Engineer: The target is a phospholipase A2 from Anatidae: MNSLLVLALLPADFPPGSSLAGGNLWDLQKMLTKVTGRNAILYYSFYGCYCGLGGRGRPKDATDRCCQLHDTCYDGLLRHGCDAKKQRYRYSWHGGSPTCHRDSWCAQLSCECDRSLGLCLRSSRRSYSKRYRLYPRYRCR

The starting binder is a nanobody: QVQLQESGGGLVQPGGSLRLSCAASGSISDDELMGWYRQPPGKQREWVATIIGEGVKFYADSVKGRFAISRDNAKNTVYLQMNDLKPEDTAVYYCNARTRKTKSWGQGTQVTVSS

Predicted starting complex, target first:
């Protein structure tokens, strides 16, 4: 029941080719949900050692590595004065994936970080493991 | 202030390869964003690739799988290896470096992909 409700709500917000906003956690969650076909809050908010808040240790699997790379992406931008968590950007939905609009360097690269995460999570769906969905961080050494 | 000079452009047949180089006159730290942009004839400059440090690399969709960005800190040089070149890759290619408050552009190198 909850999966059908989530699916019914998602397609109505993303017409093909429309300009969409990004650059906050709500917009990232919506992008990830559309790209992966899964409720991103339920599947990825506490996954493994890197999906969600911060991280340390060896990533648990391919999904966790996607999140590790995204953390690295944001950290790299932040060191150069681009706070991707606060940077607004625009993108369009084209061919089953987001397409980032040309914009300031910070907006464009912030969008590419988020797009890369969504595509990485989608390509890693086959190895997703429910046992890592609520992974206790103290096991990340 | 960093000054950038591109080299390695030229005329190449479709399917061919070129390696662009971007030499920096000052020290390039691991924290600088280095990248490549290109301006096709009659079009606006567009992003091609970015490298942060030695390991974080991003590519435009149009070049993924064909282009590879890298850097050699000992030589203060960033490279763009371009394989399987297509006529639509014809453009002036610009190297770019960014820090928190500064940005530097090279003067560009012409790449022409034609029979």

Where does it sit?

Analyst: Mainly against target helices spanning Q68 to H80 and W105 to L119, numbering sequentially along each chain. All structures and outcomes here are computed, and none is measured. Binder L33 and R98 lean on target W105, while binder W47, T50, I52 and F58 cover a patch including target C73, G76, L109 and C113. Binder D31 and D61 form salt bridges with target R79 and R115, respectively.

Engineer: Does D31E/F58R/R98V hurt or help binding?

Analyst: It is predicted to hurt, and no reliable pose emerges. The parent sequence has D31 paired with target R79, F58 against target C73 and C113, and R98 against target W105. Putting a charge on those cysteines may be costly, but the substitutions can't be judged separately.

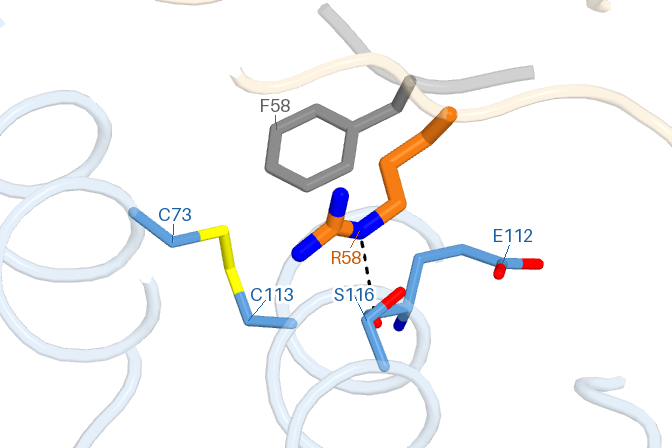
F58R beside target C73, E112, C113 and S116, with the old side chain gray, the new one orange and target residues blue. Dashes in these pictures mark polar contacts in a single prediction; the discussion ignores those that don't recur across predictions.

Engineer: Does E32D/L33I/R98H bind better or worse than the parent sequence?

Analyst: Better, by prediction, so it becomes the parent sequence. D32 hydrogen-bonds to target H80, which E32 only grazed. I33 keeps leucine's contacts with target H80 and W105 and adds L77. H98 stays against target W105 and gains a backbone hydrogen bond to H80. A closer fit around target H80 may explain the gain, though no one substitution can take credit.

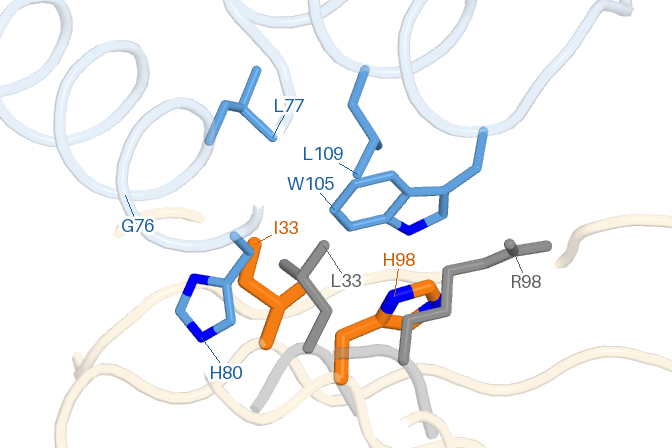
L33I and R98H with target G76, L77, H80, W105 and L109.

Engineer: Quick check on G55R: gain, loss or wash?

Analyst: A predicted gain, and it is carried forward. Glycine in this CDR2 position has no steady contact, whereas arginine rests against target L69. Its long aliphatic stem plausibly covers some of the leucine.

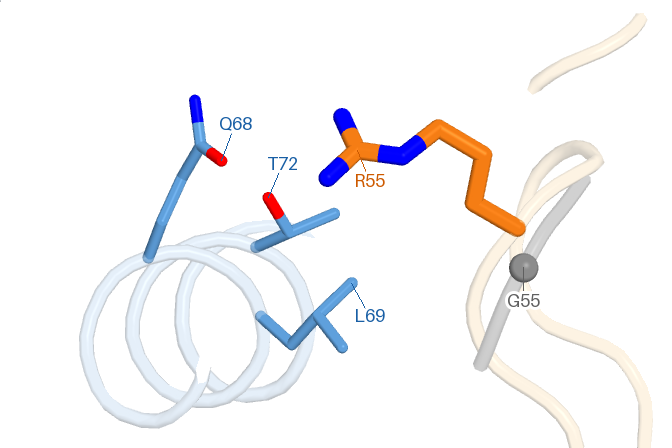
G55R near target Q68, L69 and T72.

Engineer: Does D32Y show enhanced affinity over the parent sequence?

Analyst: No, predicted affinity is diminished. Aspartate's hydrogen bond to target H80 gives way to one involving backbone, so the larger ring finds no new partner. The contacts don't fully explain the drop.

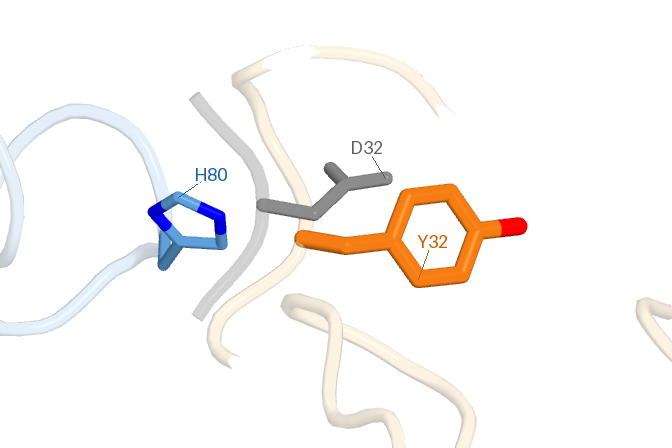
D32Y beside target H80.

Engineer: Would D32W/I33H be a stronger or weaker candidate?

Analyst: Much weaker, the prediction suggests, with no dependable pose. It replaces both the aspartate bonded to target H80 and the isoleucine nestled against target H80 and W105. Added bulk, or polarity at a hydrophobic contact, could be responsible.

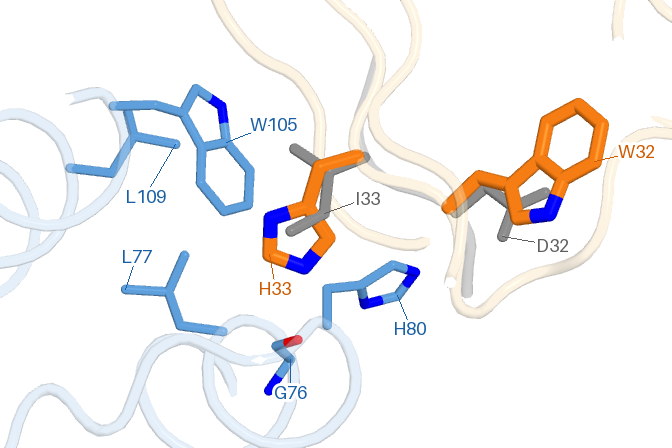
D32W and I33H laid onto the earlier design's pose, with target G76, L77, H80, W105 and L109.

Engineer: Would swapping the parent sequence for I52R/R100Y improve our hit?

Analyst: No, it is a large predicted setback, leaving the placement uncertain. Tyrosine would remove the like-charge pairing of R100 with target R79, but arginine at 52 puts a charge where isoleucine meets target L77. I suspect the latter, though this round can't separate them.

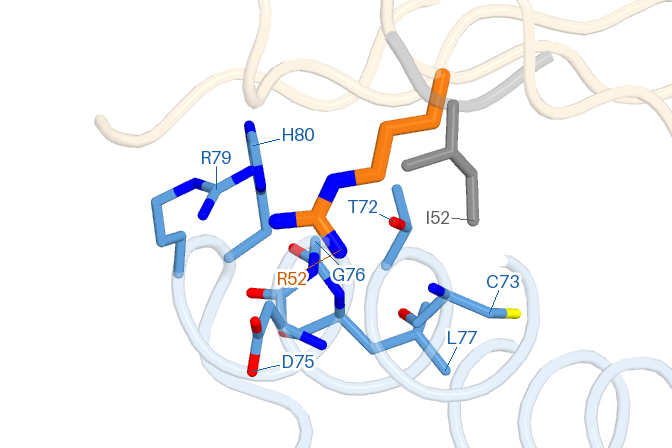
I52R laid onto the earlier design's pose, with target T72, C73, D75, G76, L77, R79 and H80.

Engineer: Does H98N help or hurt?

Analyst: It hurts badly in the prediction. This CDR3 histidine lies against target W105 and hydrogen-bonds to both it and target H80, while asparagine merely brushes H80. The small amide is probably a poor replacement for a ring beside tryptophan.

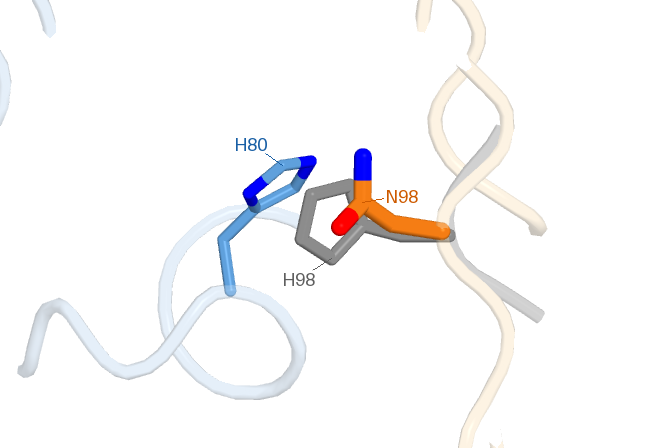
H98N near target H80, with the old binder laid onto the new pose.

Engineer: Does D31L leave binding better or worse?

Analyst: Worse, as modelled. Leucine in this CDR1 position still touches target R79, but it cannot form aspartate's salt bridge and loses the contact with target H80. The distant bridge from binder D61 to target R115 also goes. Charge pairing seems to suit R79 better than nonpolar contact does.

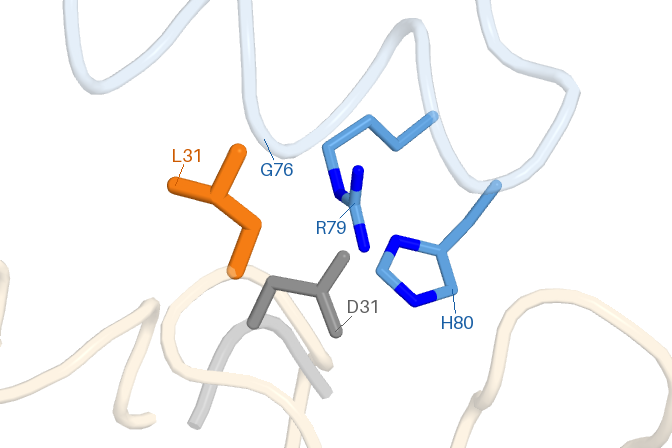
D31L with target G76, R79 and H80.

Engineer: Is I52V a gain, a loss or a wash?

Analyst: A predicted loss. Isoleucine reaches from CDR2 to target L77, while valine, one carbon shorter, only skims target G76. Being hydrophobic is apparently not enough here without the reach.

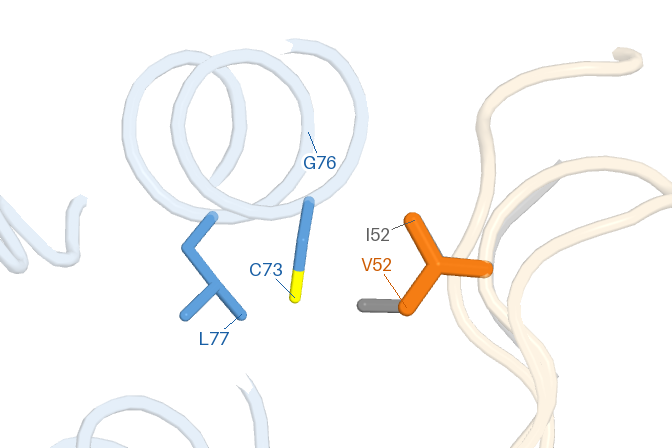
I52V facing target C73, G76 and L77.

Engineer: Is affinity enhanced with F58L/K101G?

Analyst: Yes, predicted affinity is greatly enhanced, and this becomes the parent sequence. Leucine keeps phenylalanine's contacts with target C73 and E112 but gives up C113 and S116. Position 101 has no steady contact before or after. Elsewhere, binder I33, W47 and I52 gain contacts with target G76, L109 and C73, respectively. Binder D32 loses its hydrogen bond to target H80, and binder R100 no longer crowds target R79. A smaller side chain at 58 may let the surfaces settle together, or glycine may relax CDR3; neither is isolated.

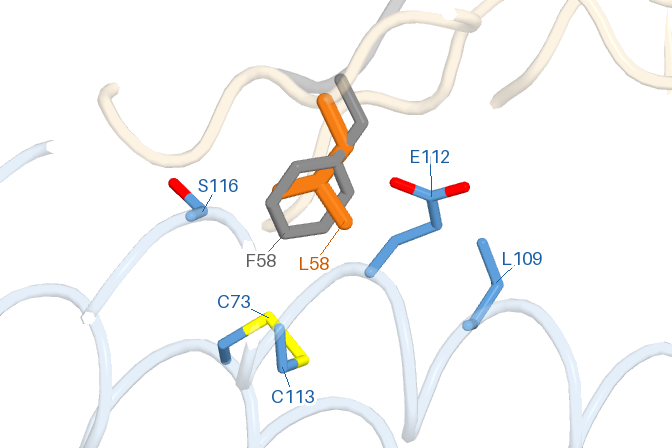
F58L with target C73, L109, E112, C113 and S116.

Engineer: Does H98R make a stronger or weaker candidate?

Analyst: Neither; it is predicted to be equivalent, so H98 stays. Arginine loses the contact with target H80 but still lies against target W105. Its flat guanidinium group can plausibly cover tryptophan much as histidine's ring does.

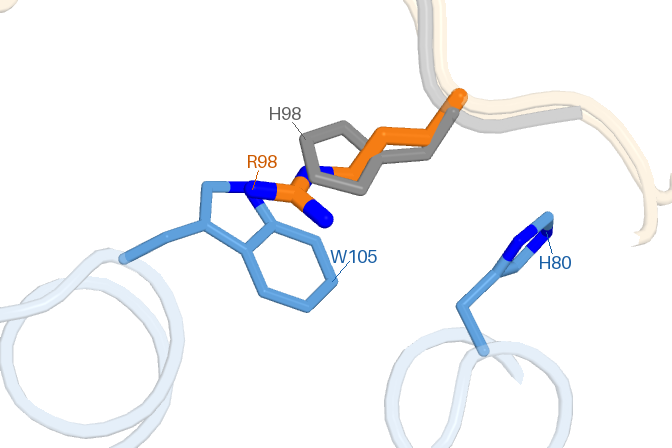
H98R beside target H80 and W105.

Engineer: Would moving to I33A/V56F/L58R be an improvement?

Analyst: No, a major setback is predicted, with no trustworthy pose. Alanine shortens the side chain touching target G76, L77, H80 and W105. Phenylalanine adds bulk where V56 meets target L69, T72 and C73, and arginine brings charge beside target C73. Any could be at fault, although arginine at 58 has now appeared twice in variants that lose their pose.

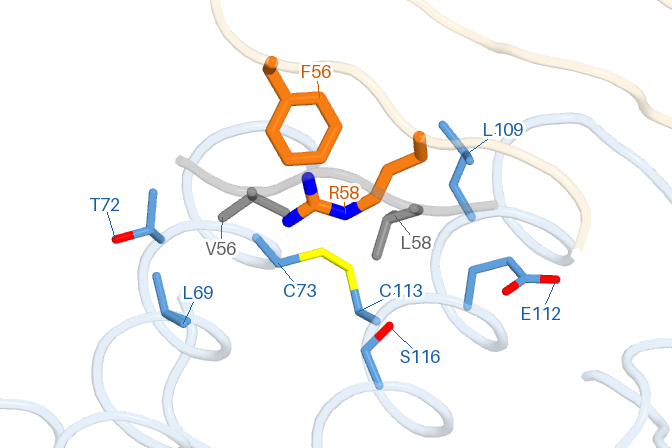
V56F and L58R with target L69, T72, C73, L109, E112, C113 and S116.

Engineer: Would R55Q hurt or help?

Analyst: Neither, by prediction, and R55 stays. In this parent sequence arginine only grazes target Q68 and L69, and glutamine still grazes L69. The earlier gain over glycine therefore may not depend on positive charge.

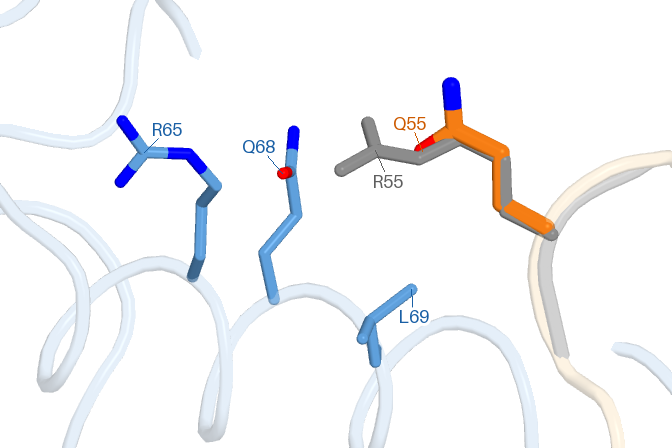
R55Q near target R65, Q68 and L69.

Engineer: Is binding better or worse with D32R/L58M/H98F?

Analyst: Far worse, as computed. Arginine at 32 brushes target H80 just as aspartate does. Methionine keeps leucine's contacts and adds target C113, while phenylalanine keeps target W105 but loses H80. Binder W47 comes away from target Q108 and L109, and binder I33 from target G76. The hydrophobic face seems to sit less well, with no single substitution clearly to blame.

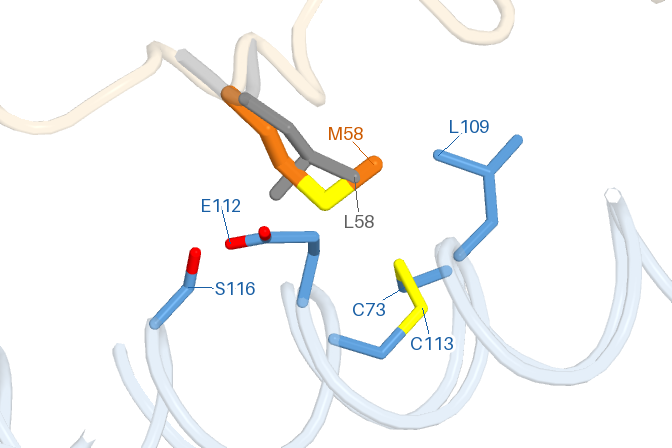
L58M with target C73, L109, E112, C113 and S116.

Engineer: What about N96D: gain, loss or wash?

Analyst: A predicted wash, so N96 stays. Asparagine at the base of CDR3 has no steady contact, and aspartate only just reaches target W105. The new charge finds no partner on the target.

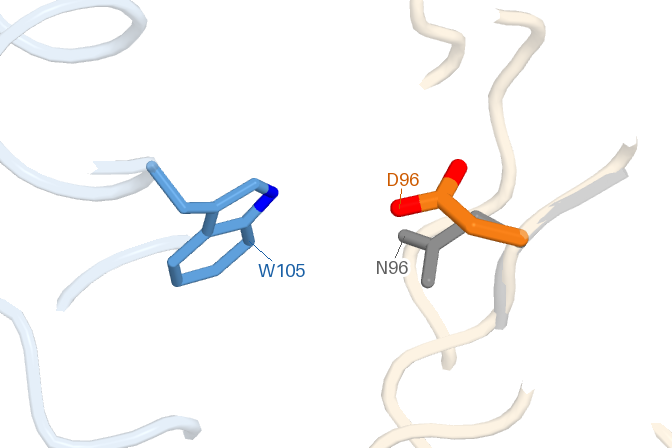
N96D near target W105.

Engineer: Does L58I/H98M enhance affinity?

Analyst: No, it is predicted to diminish it. Isoleucine keeps target E112 but loses C73, while methionine retains histidine's contacts with target H80 and W105. Binder G101 and K103 gain contacts, but binder I33 and I52 lose target G76 and L77, respectively. Branching nearer the backbone may fit position 58 poorly, though methionine could contribute too.

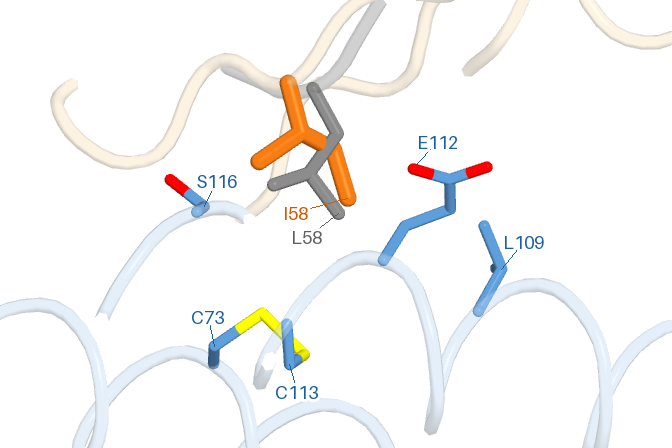
L58I with target C73, L109, E112, C113 and S116.

Engineer: Would I52M be a stronger or weaker candidate?

Analyst: It looks equivalent in the prediction, so I52 stays. Both side chains touch target C73 and L77. Alongside the valine result, this suggests that sufficient nonpolar length matters more than exact shape.

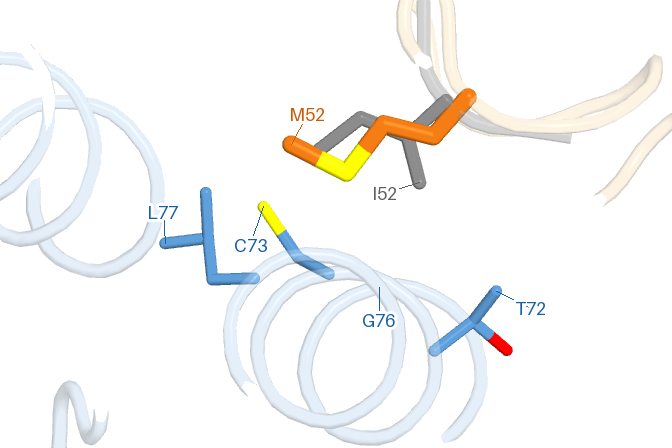
I52M with target T72, C73, G76 and L77.

Engineer: Would swapping in R55M/H98N improve our hit?

Analyst: No, it is a large predicted setback. Methionine grazes target L69 much as arginine does. Asparagine this time keeps contact with target H80 and W105 and adds hydrogen bonds to H80, yet binder I33 and I52 lose target G76 and L77. H98N is the likelier cause, given its poor showing alone, but its own contacts don't explain the drop.

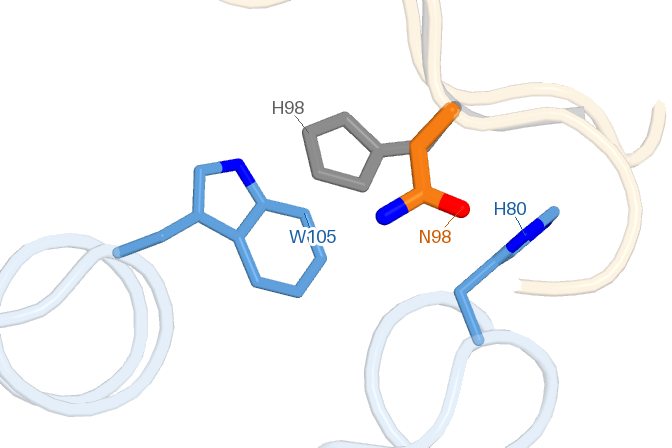
H98N beside target H80 and W105.

Engineer: Which design comes out best overall?

Analyst: The one carrying E32D/L33I/G55R/F58L/R98H/K101G, predicted to bind far better than the start, with a confidently modelled interface: QVQLQESGGGLVQPGGSLRLSCAASGSISDDDIMGWYRQPPGKQREWVATIIGERVKLYADSVKGRFAISRDNAKNTVYLQMNDLKPEDTAVYYCNAHTRGTKSWGQGTQVTVSS

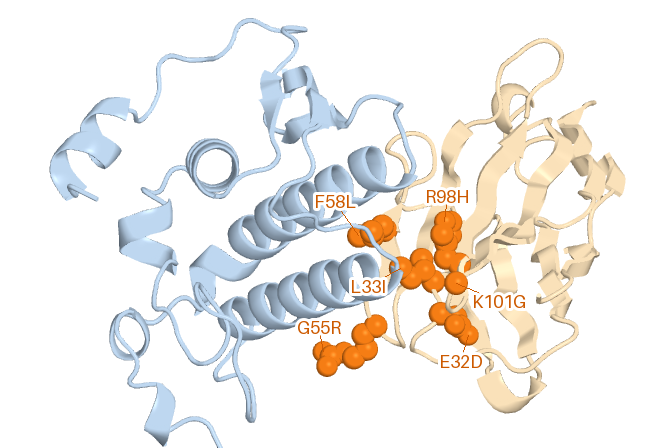
The whole final complex, with the target pale blue, the binder pale orange and side chains that differ from the start as orange spheres.

Engineer: So what does this target want from a binder?

Analyst: The predictions favor well-fitted nonpolar side chains along its helices. Binder I33 covers target G76, L77, H80 and W105, and position 52 needs the reach of isoleucine or methionine to meet target L77. Binder V56 and L58 flank target C73, though leucine's advantage is seen only together with G101. Framework W47 and CDR2 T50 cover target L109, but neither is varied here.

Against target W105, the predictions favor histidine or arginine at binder 98. At 55, arginine beats glycine, and glutamine does about as well. Around the edge, binder D31 supplies an acid for target R79, while the untested D61 pairs with target R115 and Q44 hydrogen-bonds to target R102.

They disfavor leucine at binder 31, tyrosine at 32, valine at 52 and asparagine at 98. Arginine at 52 or 58 also looks risky, though that evidence comes only from combined substitutions. Extra hydrogen bonds do not reliably make up for losing the fit against target G76 and L77.